# Reshaping a nanobody against grass carp interleukin-2

A helical tyrosine near the C-terminus of grass carp (Ctenopharyngodon idella) interleukin-2 lay against the CDR3 loop of our starting nanobody. All structures and binding outcomes here were computed, not measured.

Target: MSALNWICALTLALVCSLSAQPVKRSIIAQDMFKTAFKGFKDGISAKCPKDTRLYSPDIQEDCLSSALKCTIAELKVLEVECNVTENDDFMMIYEGLNKEKWNTSSSSPRNCTCELYNQTHVKEFVENMERLVQLLYTRTQ

Starting nanobody: QVQLQESGGGLVQAGGSLRLSCAASGSISSIDAAGWYRQAPGKQREFVAISVGGSTDYAGSVKGRFTISRDNAKNTVYLQMNSLEPEDTAVYYCNVASGYRGYWGQGTQVTVSA

Structure prediction before any mutation:
Amino acid sequence: MSALNWICALTLALVCSLSAQPVKRSIIAQDMFKTAFKGFKDGISAKCPKDTRLYSPDIQEDCLSSALKCTIAELKVLEVECNVTENDDFMMIYEGLNKEKWNTSSSSPRNCTCELYNQTHVKEFVENMERLVQLLYTRTQ
Amino acid sequence: QVQLQESGGGLVQAGGSLRLSCAASGSISSIDAAGWYRQAPGKQREFVAISVGGSTDYAGSVKGRFTISRDNAKNTVYLQMNSLEPEDTAVYYCNVASGYRGYWGQGTQVTVSA
């Protein structure tokens, strides 16, 4: 067995090891998403008109798909009302909610109407959105 | 790395009670969301209960009989199961989110005899 064979074997093993490392390509990195939520939640009330109200879905296992859709739609309202289009935390949250393939399935799914949810101030809306995301994380990985 | 250890399952007569526990250990800062699911032989895994923040929700078949709770100081999730029926026989799985990561337990068998 030549020294070249050992070098090739080590190189191949290193490449295989790097290729085998878990890569979460379809999910926004959890640390970045957590940081975005913390920054956004802490700072958003100061950026919004005091009278801004948003439909804030309740967390019910049979309404997760509707709740997610409603939350995303209300984020666009928040974006305009609070002028946060270029905010990095907003962009990370919005893109993560839209691009991630969340498991919203239920054994007894319902369509829940966004306009029937309670309206809340922005801080409570963001807190409820974070709770929804935390629940959806129980269903990933 | 977080590990979930379930306990409290076993054999019980109809009408009896059990309390399931799910202790989270390892690199865990908090339990942000928790749930219980169950799978009976030949069936798909089904929802039993969830707890997110201060809110809870239950499958209709267990409302009024089962209670999910959490002890955040112990990083432990509970399922109190009262008035057990043979239809509750299943493997029960604990499910937890911490640090925006989801974890599943290995399951604990609950068997309810007539």

Numbering runs sequentially along each chain, without an antibody scheme. The tyrosine was target Y137, and nanobody Y100 rested against it and its neighbours. CDR2 covered target R131, L135 and the loop at E61, while the nanobody's framework Y37 hydrogen-bonded to target R139. Each design was built on and compared with the best so far, the baseline.

## G to L at position 102

Following G to L in CDR3, the complex was predicted to be far less stable. The glycine had made a backbone-to-backbone hydrogen bond with target Y137, whereas the leucine design had no reliable pose. Such a close approach probably left little room for a side chain.

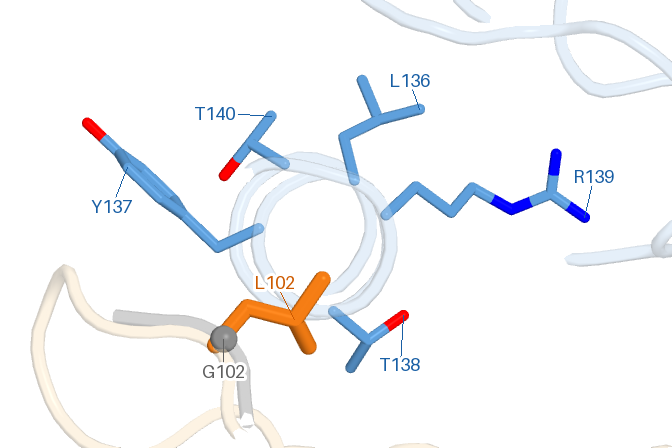
G to L at 102 on the baseline pose near target Y137 and T138, with the old side chain gray, the new orange and target residues blue. Each close-up shows one of several predicted models, with close polar atoms joined by dashes; a bond that most other predictions lack is treated as absent in the text.

## S to D at position 98

The computed binding call for S to D in CDR3 was an improvement, making this the baseline. Serine had no consistent contact, and aspartate only grazed target Q30. Elsewhere, nanobody R101 gained a hydrogen bond to Q30 and nanobody A33 reached target L135, although nanobody A97 lost target Y137. The benefit may have been indirect, through the loop's shape.

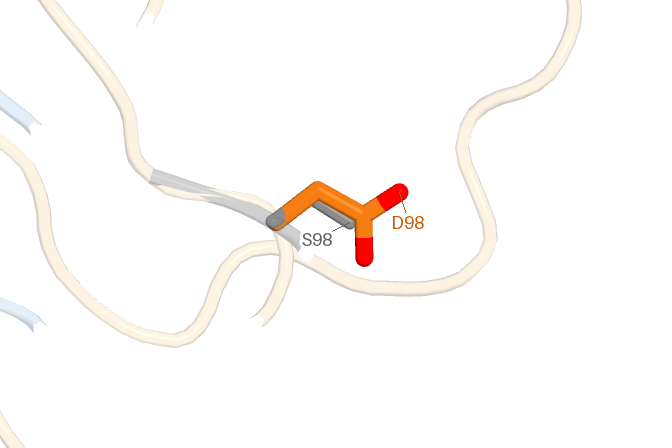
S to D at 98, with no target residue close enough to draw.

## A to M at 33, I to V at 50, G to L at 53, Y to Q at 100

With these substitutions, the nanobody was expected to bind far less tightly, and it could not be placed reliably. A33 had touched target Q134 and L135, I50 had met E61 and L135, and G53 had brushed R131. Glutamine also removed the ring at 100 from its pocket. No single change could be blamed.

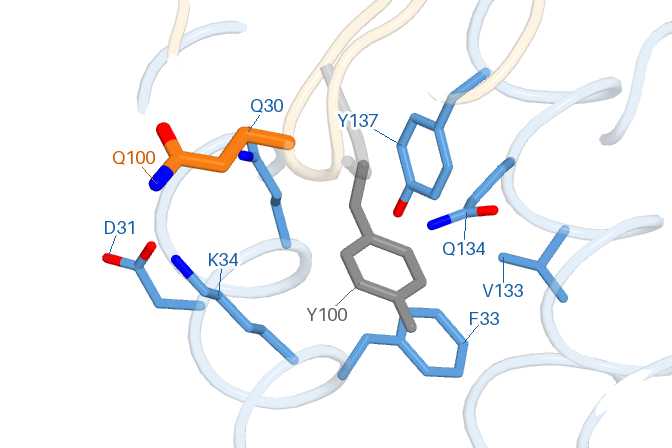
Y to Q at 100 on the baseline pose, near target F33, K34 and Y137.

## D to L at 32, G to L at 53, N to L at 95, Y to K at 100

Predicted affinity for this combination was severely compromised, with no dependable pose. Nanobody D32 had rested against target Q134, and N95 had hydrogen-bonded to the backbone of target T138, which a leucine side chain cannot do. Added bulk at 53 and a charge replacing the ring at 100 were also suspects.

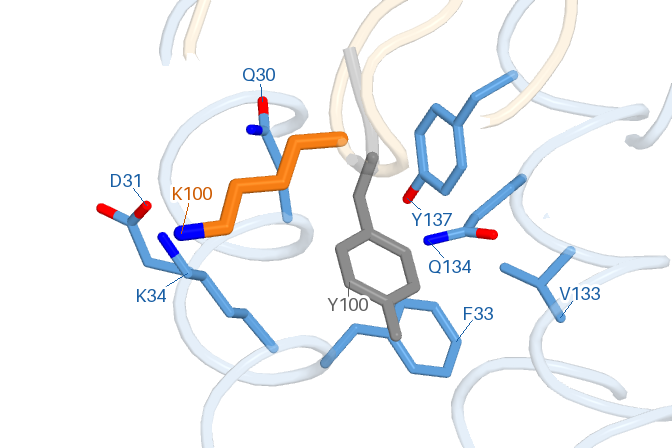
Y to K at 100 on the baseline pose, near target F33, V133 and Y137.

## D to T at position 98

Following D to T, the modelled complex was less stable. Aspartate's glancing contact with target Q30 disappeared, and threonine, like serine, found no consistent partner. So small a contact hardly explained the preference.

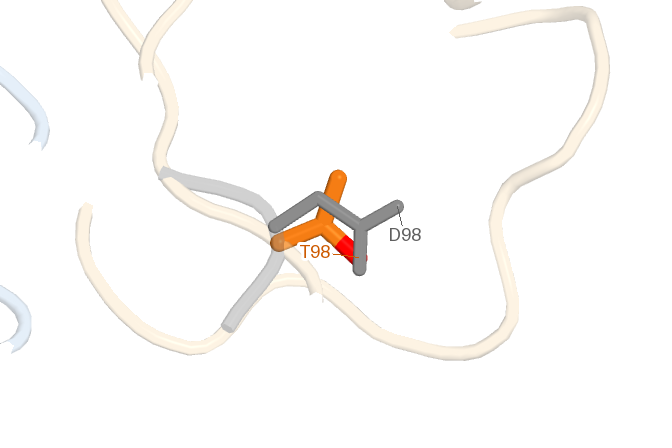
D to T at 98, with no target residue within drawing distance.

## D to I at position 32

For D to I in CDR1, the computed binding call was much weaker. Aspartate had lain against target Q134, and the isoleucine design gave no trustworthy pose. A branched hydrocarbon may have suited that polar neighbour, or the loop itself, poorly.

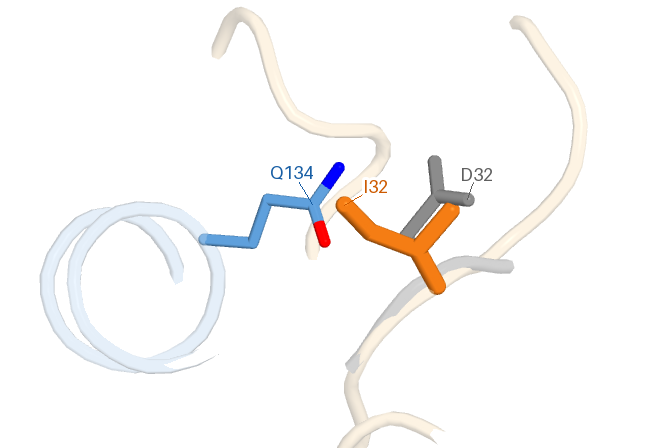
D to I at 32 on the baseline pose, beside target Q134.

## R to L at position 101

After R to L in CDR3, the nanobody was predicted to bind far less tightly. Arginine had touched target I27 and Q30 and hydrogen-bonded to the latter. Leucine kept only the packing against Q30, suggesting that this position needed a polar interaction.

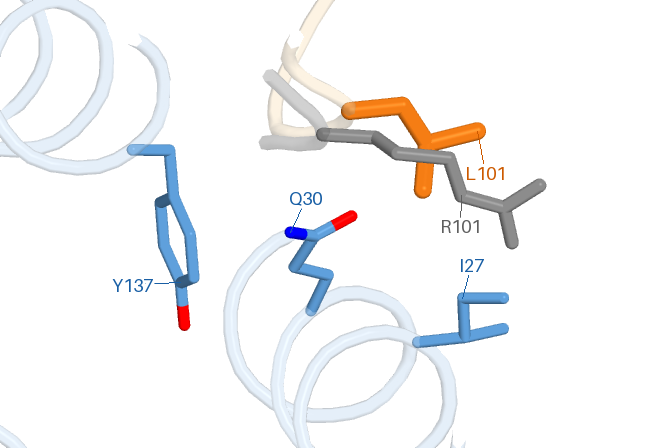
R to L at 101, with target I27, Q30 and Y137.

## Y to N at position 100

Expected affinity after Y to N was badly compromised, and the pose became uncertain. Tyrosine had filled a pocket formed by target Q30, K34, F37, E130, V133, Q134 and Y137, hydrogen-bonding to E130. Asparagine was probably too small and polar to replace it.

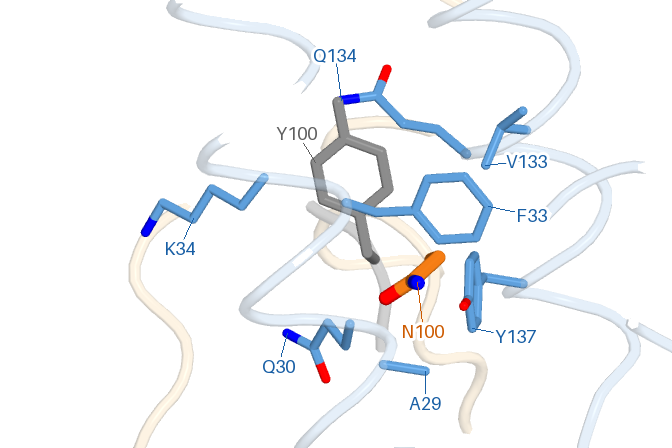
Y to N at 100 on the baseline pose, among target F33, K34, V133 and Y137.

## D to H at 57, N to H at 95, Y to L at 100, G to H at 102

Following these substitutions, the predicted complex was far less stable and its geometry unresolved. Nanobody D57 and N95 had hydrogen-bonded to the backbones of target E61 and T138, respectively. The design altered both, removed the ring at 100 and added bulk at 102, so the causes were inseparable.

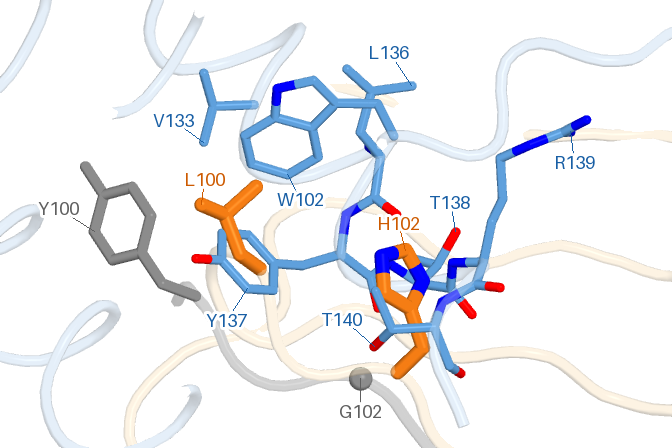
Y to L at 100 and G to H at 102 on the baseline pose, near target V133, Y137 and T138.

## Y to T at position 100

The computed call for Y to T was much weaker binding, with no credible pose. Like asparagine, threonine presumably could not span the pocket that tyrosine had filled between target F37, V133 and Y137.

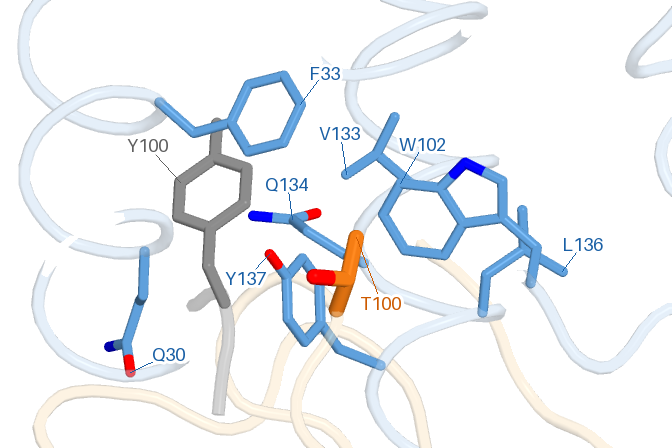
Y to T at 100 on the baseline pose, near target F33, V133 and Y137.

## Y to F at position 100

With Y to F, the nanobody was expected to bind more tightly, and this became the baseline. Phenylalanine gave up the hydrogen bond to target E130 but kept the packing, added target F33 and bonded through its backbone to target Q30. The ring apparently mattered more than the hydroxyl, which can be costly to bury.

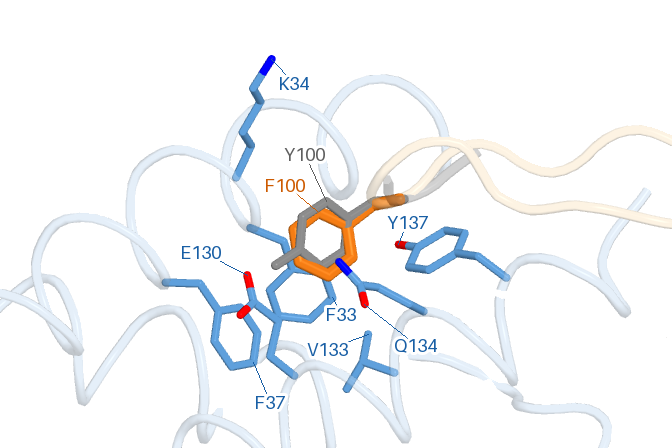
Y to F at 100, among target F33, F37, E130 and Y137.

## R to E at position 101

Predicted affinity for R to E was heavily compromised. Arginine's packing and hydrogen bond with target Q30 vanished, and glutamate found no lasting partner. The pose shifted, and nanobody A97 lost target T138. As with leucine, a polar contact had apparently gone unreplaced.

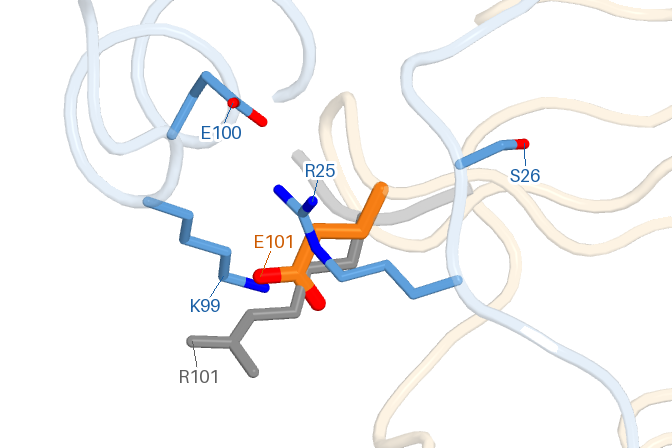
R to E at 101, with the baseline nanobody superimposed, near target R25, S26, K99 and E100.

## D to E at position 57

Following D to E in CDR2, the modelled complex was far less stable, without a convincing pose. Aspartate had touched target Q60 and bonded to the E61 backbone, despite the like charge of target D62 nearby. The extra methylene may have misplaced the carboxylate in this acidic loop.

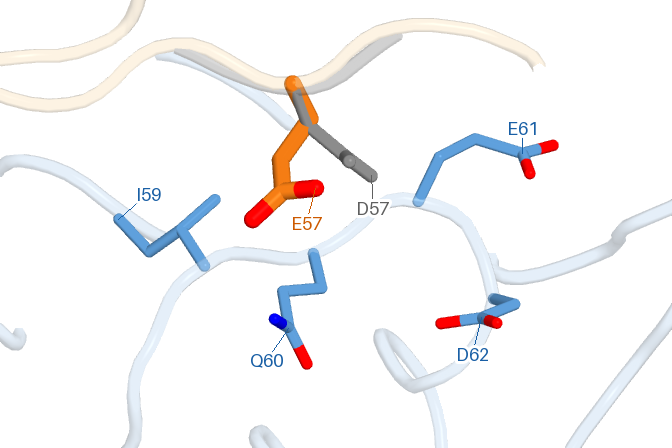
D to E at 57 on the baseline pose, beside target Q60, E61 and D62.

## V to T at 52, S to V at 55, G to N at 99, R to E at 101

The computed binding call for this combination improved, and it became the baseline. In CDR2, threonine kept valine's contacts with target I59 and R131, added L135 and hydrogen-bonded to the R131 backbone. V55 brushed I59 and R131, where serine had no regular partner, and nanobody G53 gained a backbone bond to R131.

In CDR3, G99 had grazed target Q134, whereas N99 lay against K34. E101 traded arginine's hydrogen bond to Q30 for a salt bridge with K34, still touching Q30. Nanobody F100 gained a backbone bond to Q134 but lost its packing against Q30. Nanobody I50 also lost target E61, and nanobody W104 its bond to the target T138 backbone.

Since R to E alone had fared badly, its companions presumably helped glutamate reach the lysine, but none could be credited individually.

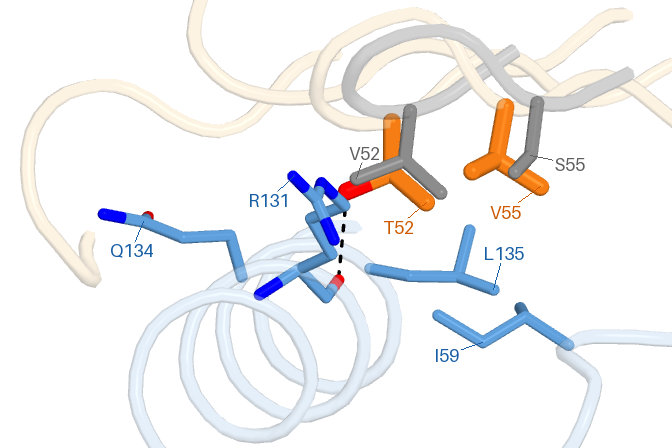
V to T at 52 and S to V at 55, with target I59, R131 and L135.

## T to Y at position 52

After T to Y, the nanobody was predicted to bind far less tightly. It adopted a different pose, with tyrosine against target T35, A36 and M92, hydrogen-bonded to D89 and the A36 backbone. The ring was probably too large for threonine's place between target I59, R131 and L135.

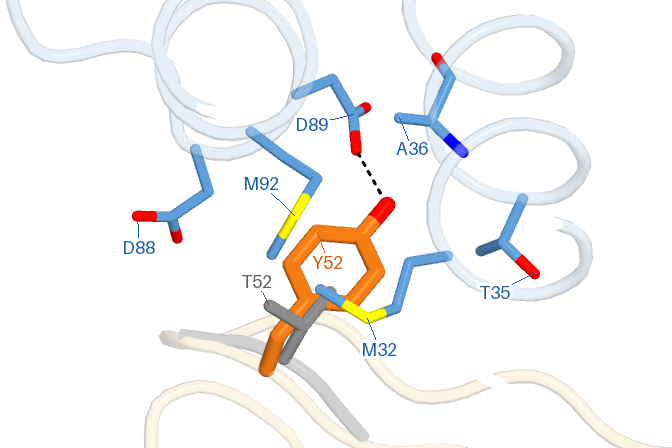
T to Y at 52, with the baseline nanobody superimposed, near target T35, A36, D89 and M92.

## What the target asked of a binder

The best design carried T52, V55, D98, N99, F100 and E101. Its interface was modelled with confidence, and its predicted binding far exceeded that of the start.

Final nanobody: QVQLQESGGGLVQAGGSLRLSCAASGSISSIDAAGWYRQAPGKQREFVAISTGGVTDYAGSVKGRFTISRDNAKNTVYLQMNSLEPEDTAVYYCNVADNFEGYWGQGTQVTVSA

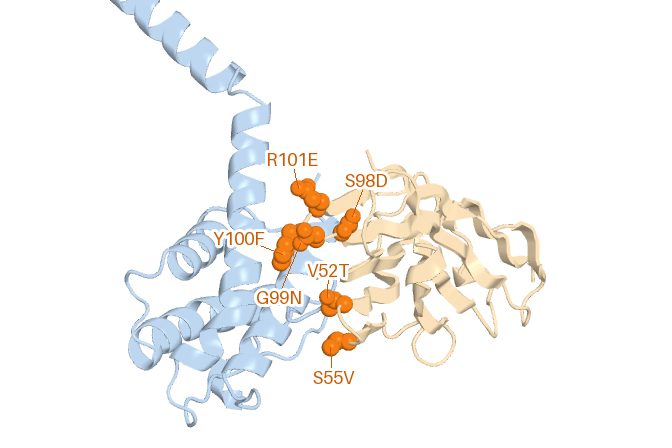
The final complex, with the target pale blue, the nanobody pale orange and substituted side chains as orange spheres.

The predictions favored an aromatic ring at nanobody position 100, best as phenylalanine, filling the pocket lined by target F33, F37, V133 and Y137. Position 101 needed a polar partner: arginine with target Q30, or glutamate with target K34 when T52, V55 and N99 accompanied it. A compact side chain suited 52, and aspartate was preferred at 32, 57 and 98. Nanobody Y37 and N95 kept their hydrogen bonds to target R139 and T138, though neither was tested alone.

The predictions argued against small polar residues at 100, bulk at 52 or 102, branched hydrocarbons at 32 or 101, a longer acid at 57, and reversing the charge at 101 in isolation.